Interviewer: What is the target?

Designer: A secreted protein from a caridean shrimp, or possibly one domain of it.

Interviewer: Here is its sequence: MKPATLFVVFLCLMGASAQRRRTLESYFDSRKNIEKLIDCFVGVQACTAVEQKIKDQAIATMSNFGQCPVTHCKTQKEREDMQKSMQLLQTKYPDLWNRLVGALILGIDFGRK

And the starting binder, a nanobody: EVQLAESGGGLVEPGGSLRLSCAASGRNVDFIAMGWGRQAPGKQRELVATIRGSTPKYYVDSVKGRFTISRDNAKNTVYLQMNSLKPEDTAVYYCNALYKRDGEVLTFSWGQGTQVTVSS

Predicted starting complex, target first:
């Protein structure tokens, strides 16, 4: 699964102020940033227009056997970044991964079980 | 490993009914939730219905009152009863499951799909 749009949104949020090299892994260093994004995805708070687009891409990825379709992820890099991001979320924050999958794919809120 | 086996698709006239079945199997697997999605030609895949235990948790608006999801309490088999079928229900229908194996990470899986065609 490759949430390339999630990576792109993070880069945009950092781009105006950052000369520092940013990696996908460093984005996942902040649990708080991930929680905020997932809260928007599951409806706890409103999504911005950009965040809604990322939510749509995540749903498409999870609905397509973990592969972001070209209709939502135009480049190979975007598809690869989505796969890496899903792996990072699963390994670093399995509880947040479970919440996301439950809400977006099965229509079930797995807040805290 | 985990296998989802759909059956019950076919050709039916508008107003007719079909019952889809999906048997889920796997060693040492806890099937936490199961459901159905569909993909019509030229459209994105959409979630249709989900069930946790014996309690339905979701139906997409376009099927409410016409489709019923159910699950065998003793088995990991989920059903979709589709009544009052319309041409817009024509799609490949996929069984899905959210499960845990040995570890703590929830995994989702989709079946290979069964075709439902509603046409005169």
């Amino acid at each position: 699964m490759k949430p390339a749009t999630l990576f792109v949104v993070f880069l945009c949020l950092m781009g105006a102020s950052a000369q520092r090299r940013r990696t996908l892994e460093s984005y996942f260093d902040s649990r708080k940033n991930i929680e905020k994004l997932i809260d928007c995805f599951v409806g706890v708070q409103a999504c911005t227009a950009v965040e809604q687009k990322i939510k749509d891409q995540a749903i498409a990825t999870m609905s397509n056997f973990g592969q972001c379709p070209v209709t939502h992820c135009k480049t190979q890099k975007e598809r690869e970044d989505m796969q890496k991001s899903m792996q990072l979320l699963q390994t670093k924050y399995p509880d947040l991964w479970n919440r996301l999958v439950g809400a977006l794919i099965l229509g079930i809120d797995f807040g805290r079980k | 490993e985990v296998q989802l086996a759909e059956s019950g698709g076919g050709l039916v006239e508008p107003g007719g009914s079909l019952r889809l079945s999906c048997a889920a199997s796997g060693r040492n697997v806890d099937f936490i939730a199961m459901g159905w999605g569909r993909q019509a030609p030229g459209k994105q895949r959409e979630l249709v219905a989900t069930i946790r235990g014996s309690t339905p948790k979701y139906y997409v608006d376009s099927v409410k009152g016409r489709f019923t999801i159910s699950r065998d309490n003793a088995k990991n088999t989920v059903y979709l009863q589709m009544n009052s079928l319309k041409p817009e229900d024509t799609a490949v229908y996929y069984c899905n499951a959210l499960y845990k194996r040995d570890g703590e990470v929830l995994t989702f899986s989709w079946g290979q799909g069964t075709q439902v065609t509603v046409s005169s």

Where is the site?

Designer: It spans helices and loops, from target M62 to V70 and from R79 to F110. Numbering runs sequentially along each chain, with no antibody scheme. All structures and outcomes here are computed, and none is measured. Each design is compared with the template, the best so far.

Interviewer: Do A33V, Y58W and L106D together raise, lower or preserve predicted binding?

Designer: They lower it. Each CDR takes a swap, and CDR3 gains a charge. Neither the start nor this design docks reliably, so contacts cannot explain the drop.

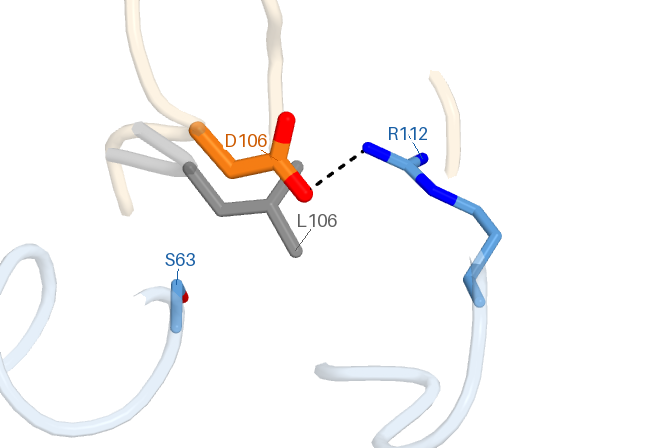
L106D near target S63 and R112, with the old binder laid onto the new pose; old side chains are gray, new ones orange and target residues blue. These views use one predicted model apiece and draw its polar contacts as dashes; only those that persist from model to model count as bonds in the text.

Interviewer: Suppose someone swaps in I32R. Is that an upgrade?

Designer: No, a predicted downgrade. A hydrophobic CDR1 side chain becomes long and charged, but there is still no dependable pose to interpret.

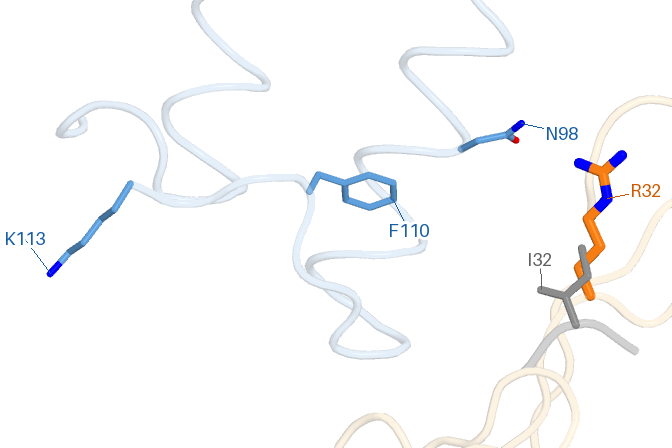
I32R with target N98, F110 and K113.

Interviewer: If you try V105I, L106F and F108S, what do you anticipate?

Designer: A predicted decline. CDR3 gains bulk at 105 and 106 and loses a ring at 108. The placement stays uncertain, and so does the cause.

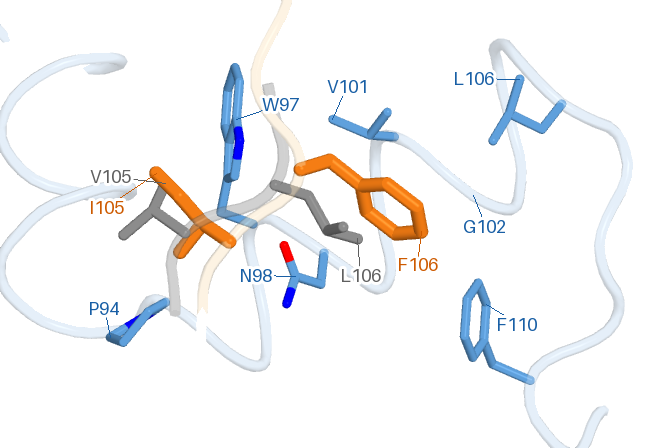
L106F and V105I with target W97, N98, V101 and F110.

Interviewer: Which way do K57L, N96V and F108M move binding?

Designer: Down, in the prediction. CDR2 loses a charge, and CDR3 an amide and a ring, without yielding a credible complex. The start remains the template.

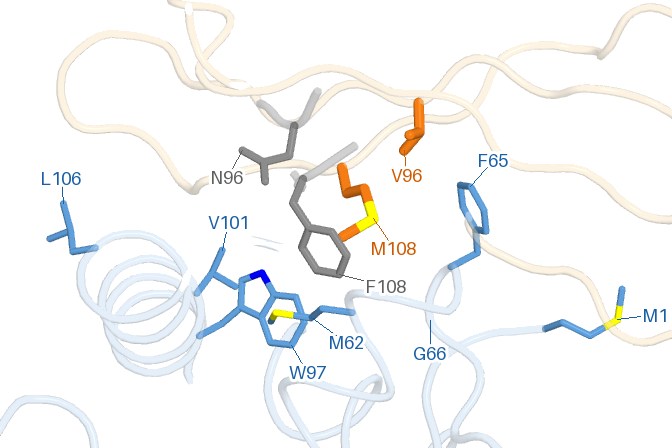
F108M and N96V with target M62, F65, W97 and V101.

Interviewer: Would N96S, L98I and V105I be an upgrade?

Designer: Yes, a large predicted upgrade, and the new template. A defined pose appears where there was none. In CDR3, I98 rests against target V101, G102, I105, L106 and F110, while binder I105 meets target P94. S96 only grazes target I105 and L106. Branched hydrocarbon side chains plausibly suit this greasy surface, though no swap can be credited alone.

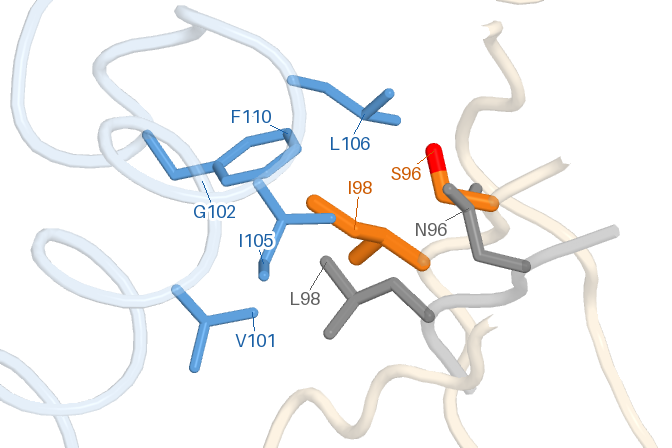
L98I and N96S with target V101, G102, I105, L106 and F110.

Interviewer: What do you expect from S96N, L106Y and F108G?

Designer: A steep predicted decline. In the template, binder L106 makes backbone hydrogen bonds with target W97 and N98, and binder F108 lies against target M62, V101 and I105. The new design has no reliable pose. Glycine removes that ring entirely, a plausible cost, but the other swaps may contribute.

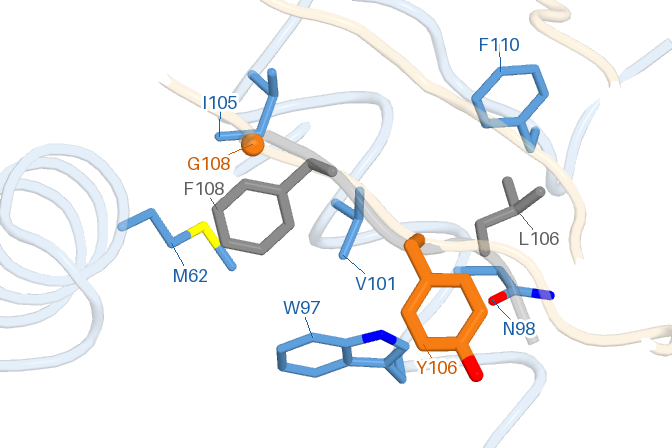
F108G and L106Y laid onto the earlier design's pose, with target M62, W97, N98 and V101.

Interviewer: Do I32W, T50W and R52M raise, lower or preserve binding?

Designer: They lower it sharply in the model. Binder I32 and R52 touch target F110 in the template, and binder T50, in CDR2, touches target L106. After the swaps, docking becomes uncertain. The tryptophans may be too bulky for these spots.

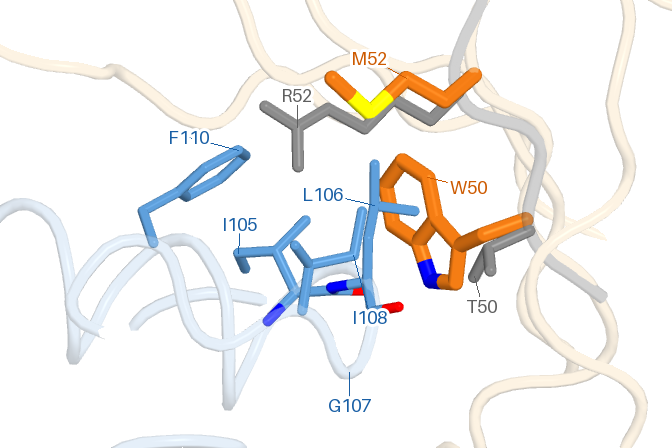
T50W and R52M laid onto the earlier design's pose, with target L106, I108 and F110.

Interviewer: Suppose we swap in I98L, L106F and F108S. An upgrade?

Designer: No, a large predicted downgrade, with no settled pose. All these CDR3 positions contact the target's hydrophobic face in the template. Serine cannot cover what binder F108 covers, although this design cannot separate the effects.

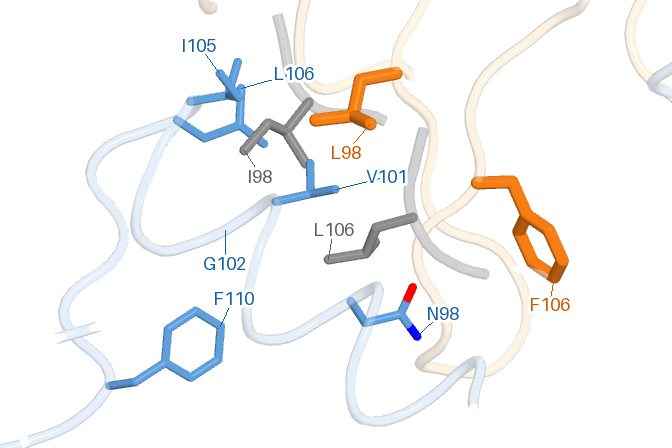
I98L and L106F with target N98, V101, L106 and F110.

Interviewer: And if you try I32L, A33L and S96N?

Designer: A predicted improvement, which becomes the template. The pose shifts. Binder 32 moves from target F110 to L106. Binder 33 and 96, previously only brushing the target, now press on its F65. Binder L47 and T50 also leave target L106 for F65. Framework Q44 reaches target V70, while binder R52 loses target F110. I infer that surrounding the F65 ring pays off, perhaps helped by leucine's longer reach at 33.

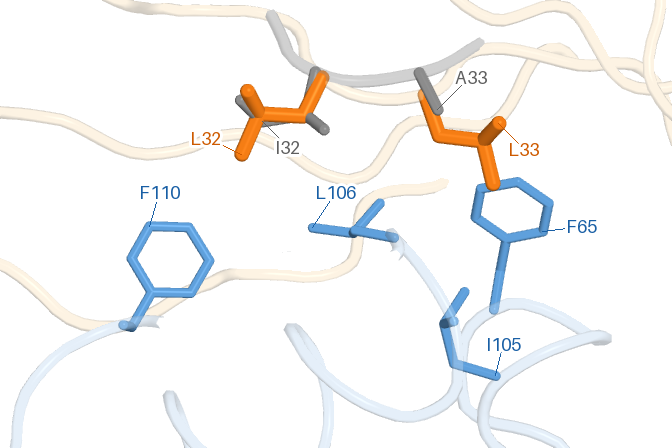
A33L and I32L with target F65, I105, L106 and F110, the old binder laid onto the new pose.

Interviewer: What do L33S, I98P and K100T do to binding?

Designer: They greatly lower it, by prediction, and the pose dissolves. In the template, binder L33 and I98 flank target F65, and binder K100 leans on target F110. Every replacement offers less hydrocarbon, and proline may also distort CDR3.

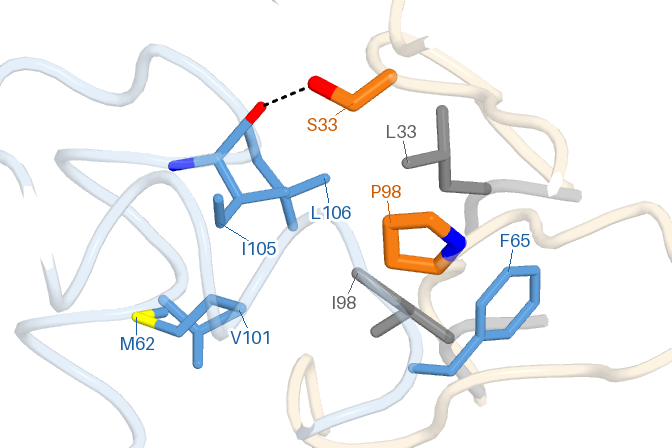
I98P and L33S with target M62, F65, V101 and L106.

Interviewer: Is F108Y alone an upgrade?

Designer: No, a large predicted downgrade. Binder F108 nestles among target M62, F65, G66, W97 and V101, whereas the tyrosine version has no trustworthy placement. Only a hydroxyl is added, suggesting that this pocket lacks either room or a hydrogen-bond partner for it.

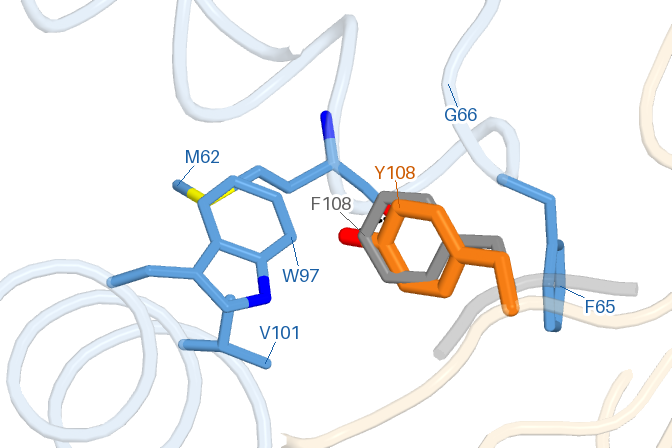
F108Y with target M62, F65, G66, W97 and V101.

Interviewer: What do you anticipate from I98L by itself?

Designer: A predicted improvement, and we carry it forward. Isoleucine touches target F65 and L106; leucine keeps those and adds target V101 and I105. Binder R52 gains target L106 and binder F108 gains M86, though binder E104 loses a backbone hydrogen bond with target N98. Leucine branches farther from the backbone, which seems to fit this shifted pose better. Its earlier appearance in a losing combination says little about it alone.

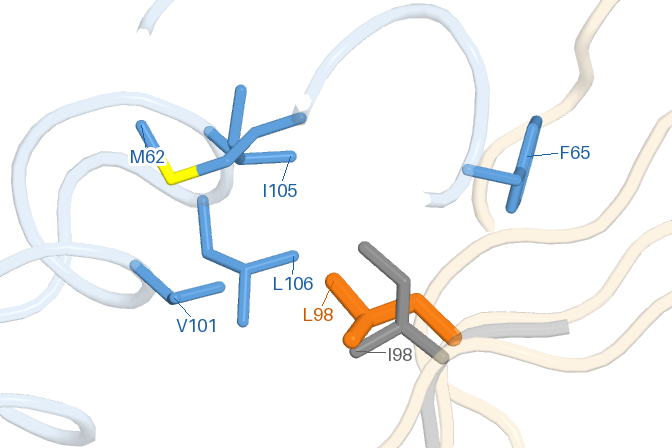
I98L with target M62, F65, V101, I105 and L106.

Interviewer: Do M34L, I105P and F108D raise, lower or preserve binding?

Designer: Predicted binding falls a long way, leaving no clear pose. In the template, binder M34 only skims target F65, but binder I105 sits against target Q90, P94 and W97. Proline could disturb that stretch, and aspartate would bring a charge into the greasy pocket that binder F108 fills.

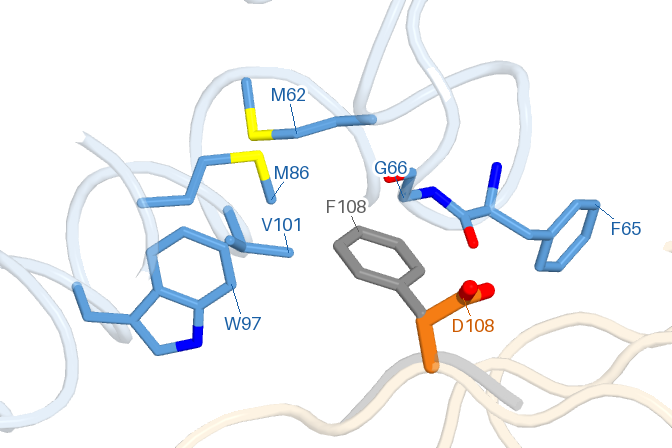
F108D laid onto the earlier design's pose, with target M62, F65, M86, W97 and V101.

Interviewer: Suppose someone swaps in L32V, G35D and L106S. An upgrade?

Designer: No, a major predicted downgrade, without a dependable complex. The template's L32 contacts target L106, and its own L106 covers target N98, V101, L106 and F110. Smaller side chains probably give up some of that coverage, while aspartate at binder 35 would put a charge near target F65.

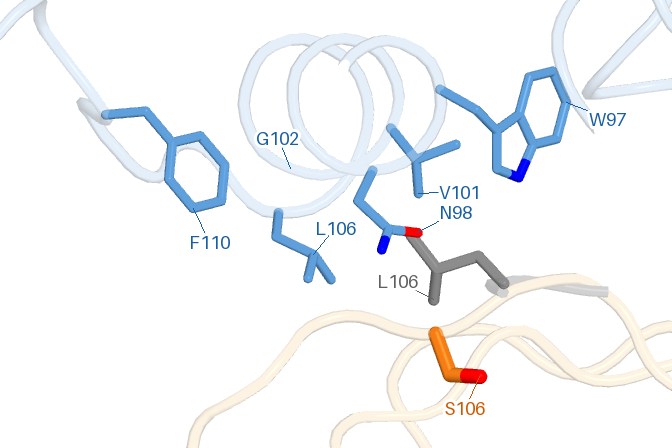
L106S with target W97, N98, V101, L106 and F110.

Interviewer: What would you expect of L98M, I105V and F108G?

Designer: A large predicted decline, and docking is again unresolved. These swaps reshape the binder's contact between target F65 and L106, trim the one at target P94, and empty the pocket by target M62. The missing ring is my main suspect, but it is not isolated.

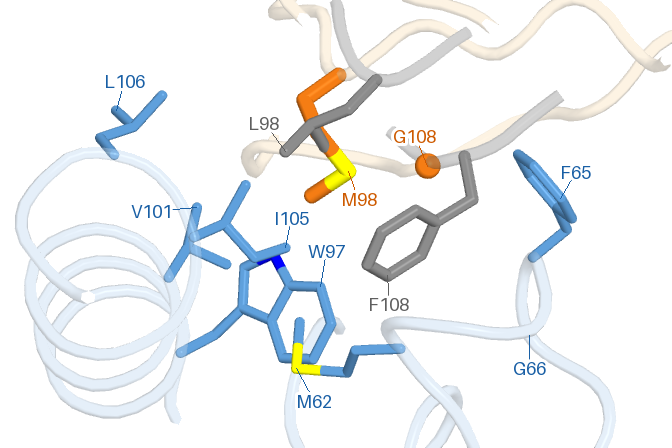
F108G and L98M with target M62, F65, W97, V101 and L106.

Interviewer: Which way does E104Y move binding?

Designer: It lowers it in the model. Either side chain at this CDR3 position just grazes target N98, so the ring adds no contact. Meanwhile, binder K100 loses target F110 and binder F108 loses M86. The cost may come indirectly through the loop's positioning.

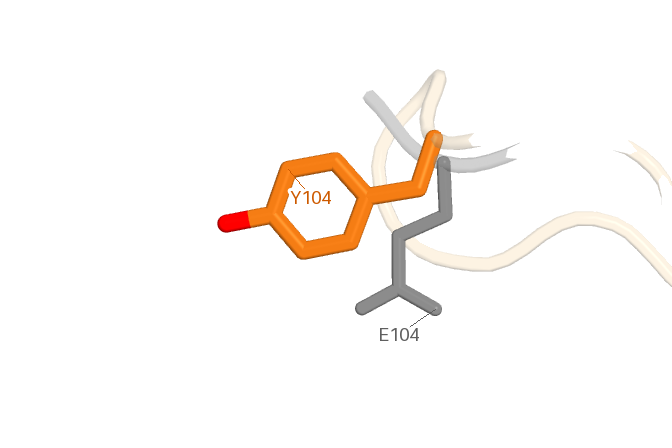
E104Y, with no target residue close enough to be drawn.

Interviewer: Would I105P, L106F and F108Q be an upgrade?

Designer: No, a severe predicted downgrade, with no convincing pose. In the template, all these binder residues touch target W97. Proline may bend the backbone next to the hydrogen bonds at binder 106, phenylalanine adds bulk, and glutamine brings polarity into the pocket. Any could matter.

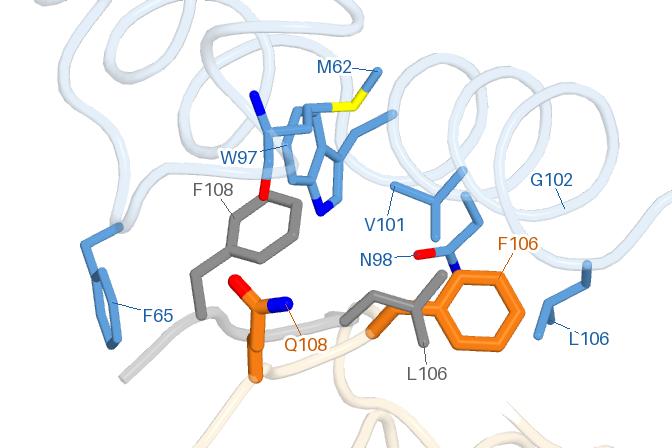
L106F and F108Q with target M62, F65, W97, N98 and V101.

Interviewer: If you try T107M, what do you anticipate?

Designer: A large predicted decline. Neither threonine nor methionine holds a consistent target contact here, yet binder K100 loses target F110 and binder F108 loses M86. E104Y loses those same contacts at less cost, so they don't explain the size. Threonine may help hold CDR3 in shape.

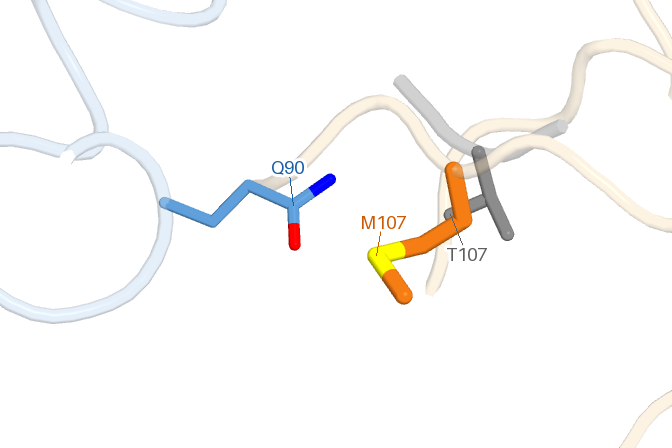
T107M with target Q90.

Interviewer: Which design is best overall?

Designer: The template produced by the lone I98L swap: EVQLAESGGGLVEPGGSLRLSCAASGRNVDFLLMGWGRQAPGKQRELVATIRGSTPKYYVDSVKGRFTISRDNAKNTVYLQMNSLKPEDTAVYYCNALYKRDGEILTFSWGQGTQVTVSS

Its predicted binding is far better than the start's, with moderate confidence in the interface. Positions 96 and 98 have returned to their original residues, so the net swaps are just I32L, A33L and V105I.

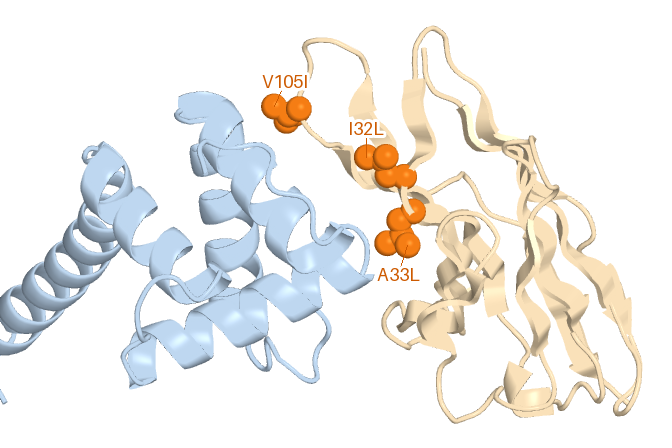
The whole final complex, target pale blue and binder pale orange, with side chains that differ from the start as orange spheres.

Interviewer: So what does this target want from a binder?

Designer: The predictions favor close hydrophobic packing around target F65 and the helix from P94 to L106. Binder L33, L47, T50, N96 and L98 surround F65, and framework W110 both contacts it and hydrogen-bonds to its backbone. Binder L32 and R52 meet target L106, with R52 bonding to that backbone.

In CDR3, they favor leucine at 98 and plain phenylalanine at 108, both supported by single swaps. Evidence from combinations also favors isoleucine at 105, against target P94 and W97, and leucine at 106, where the backbone bonds with target W97 and N98.

They argue against a hydroxyl on the ring at binder 108 and, less directly, against small, polar or charged replacements at the hydrophobic contacts, or prolines in CDR3. They also favor keeping binder E104 and T107, even though these have little contact with the target.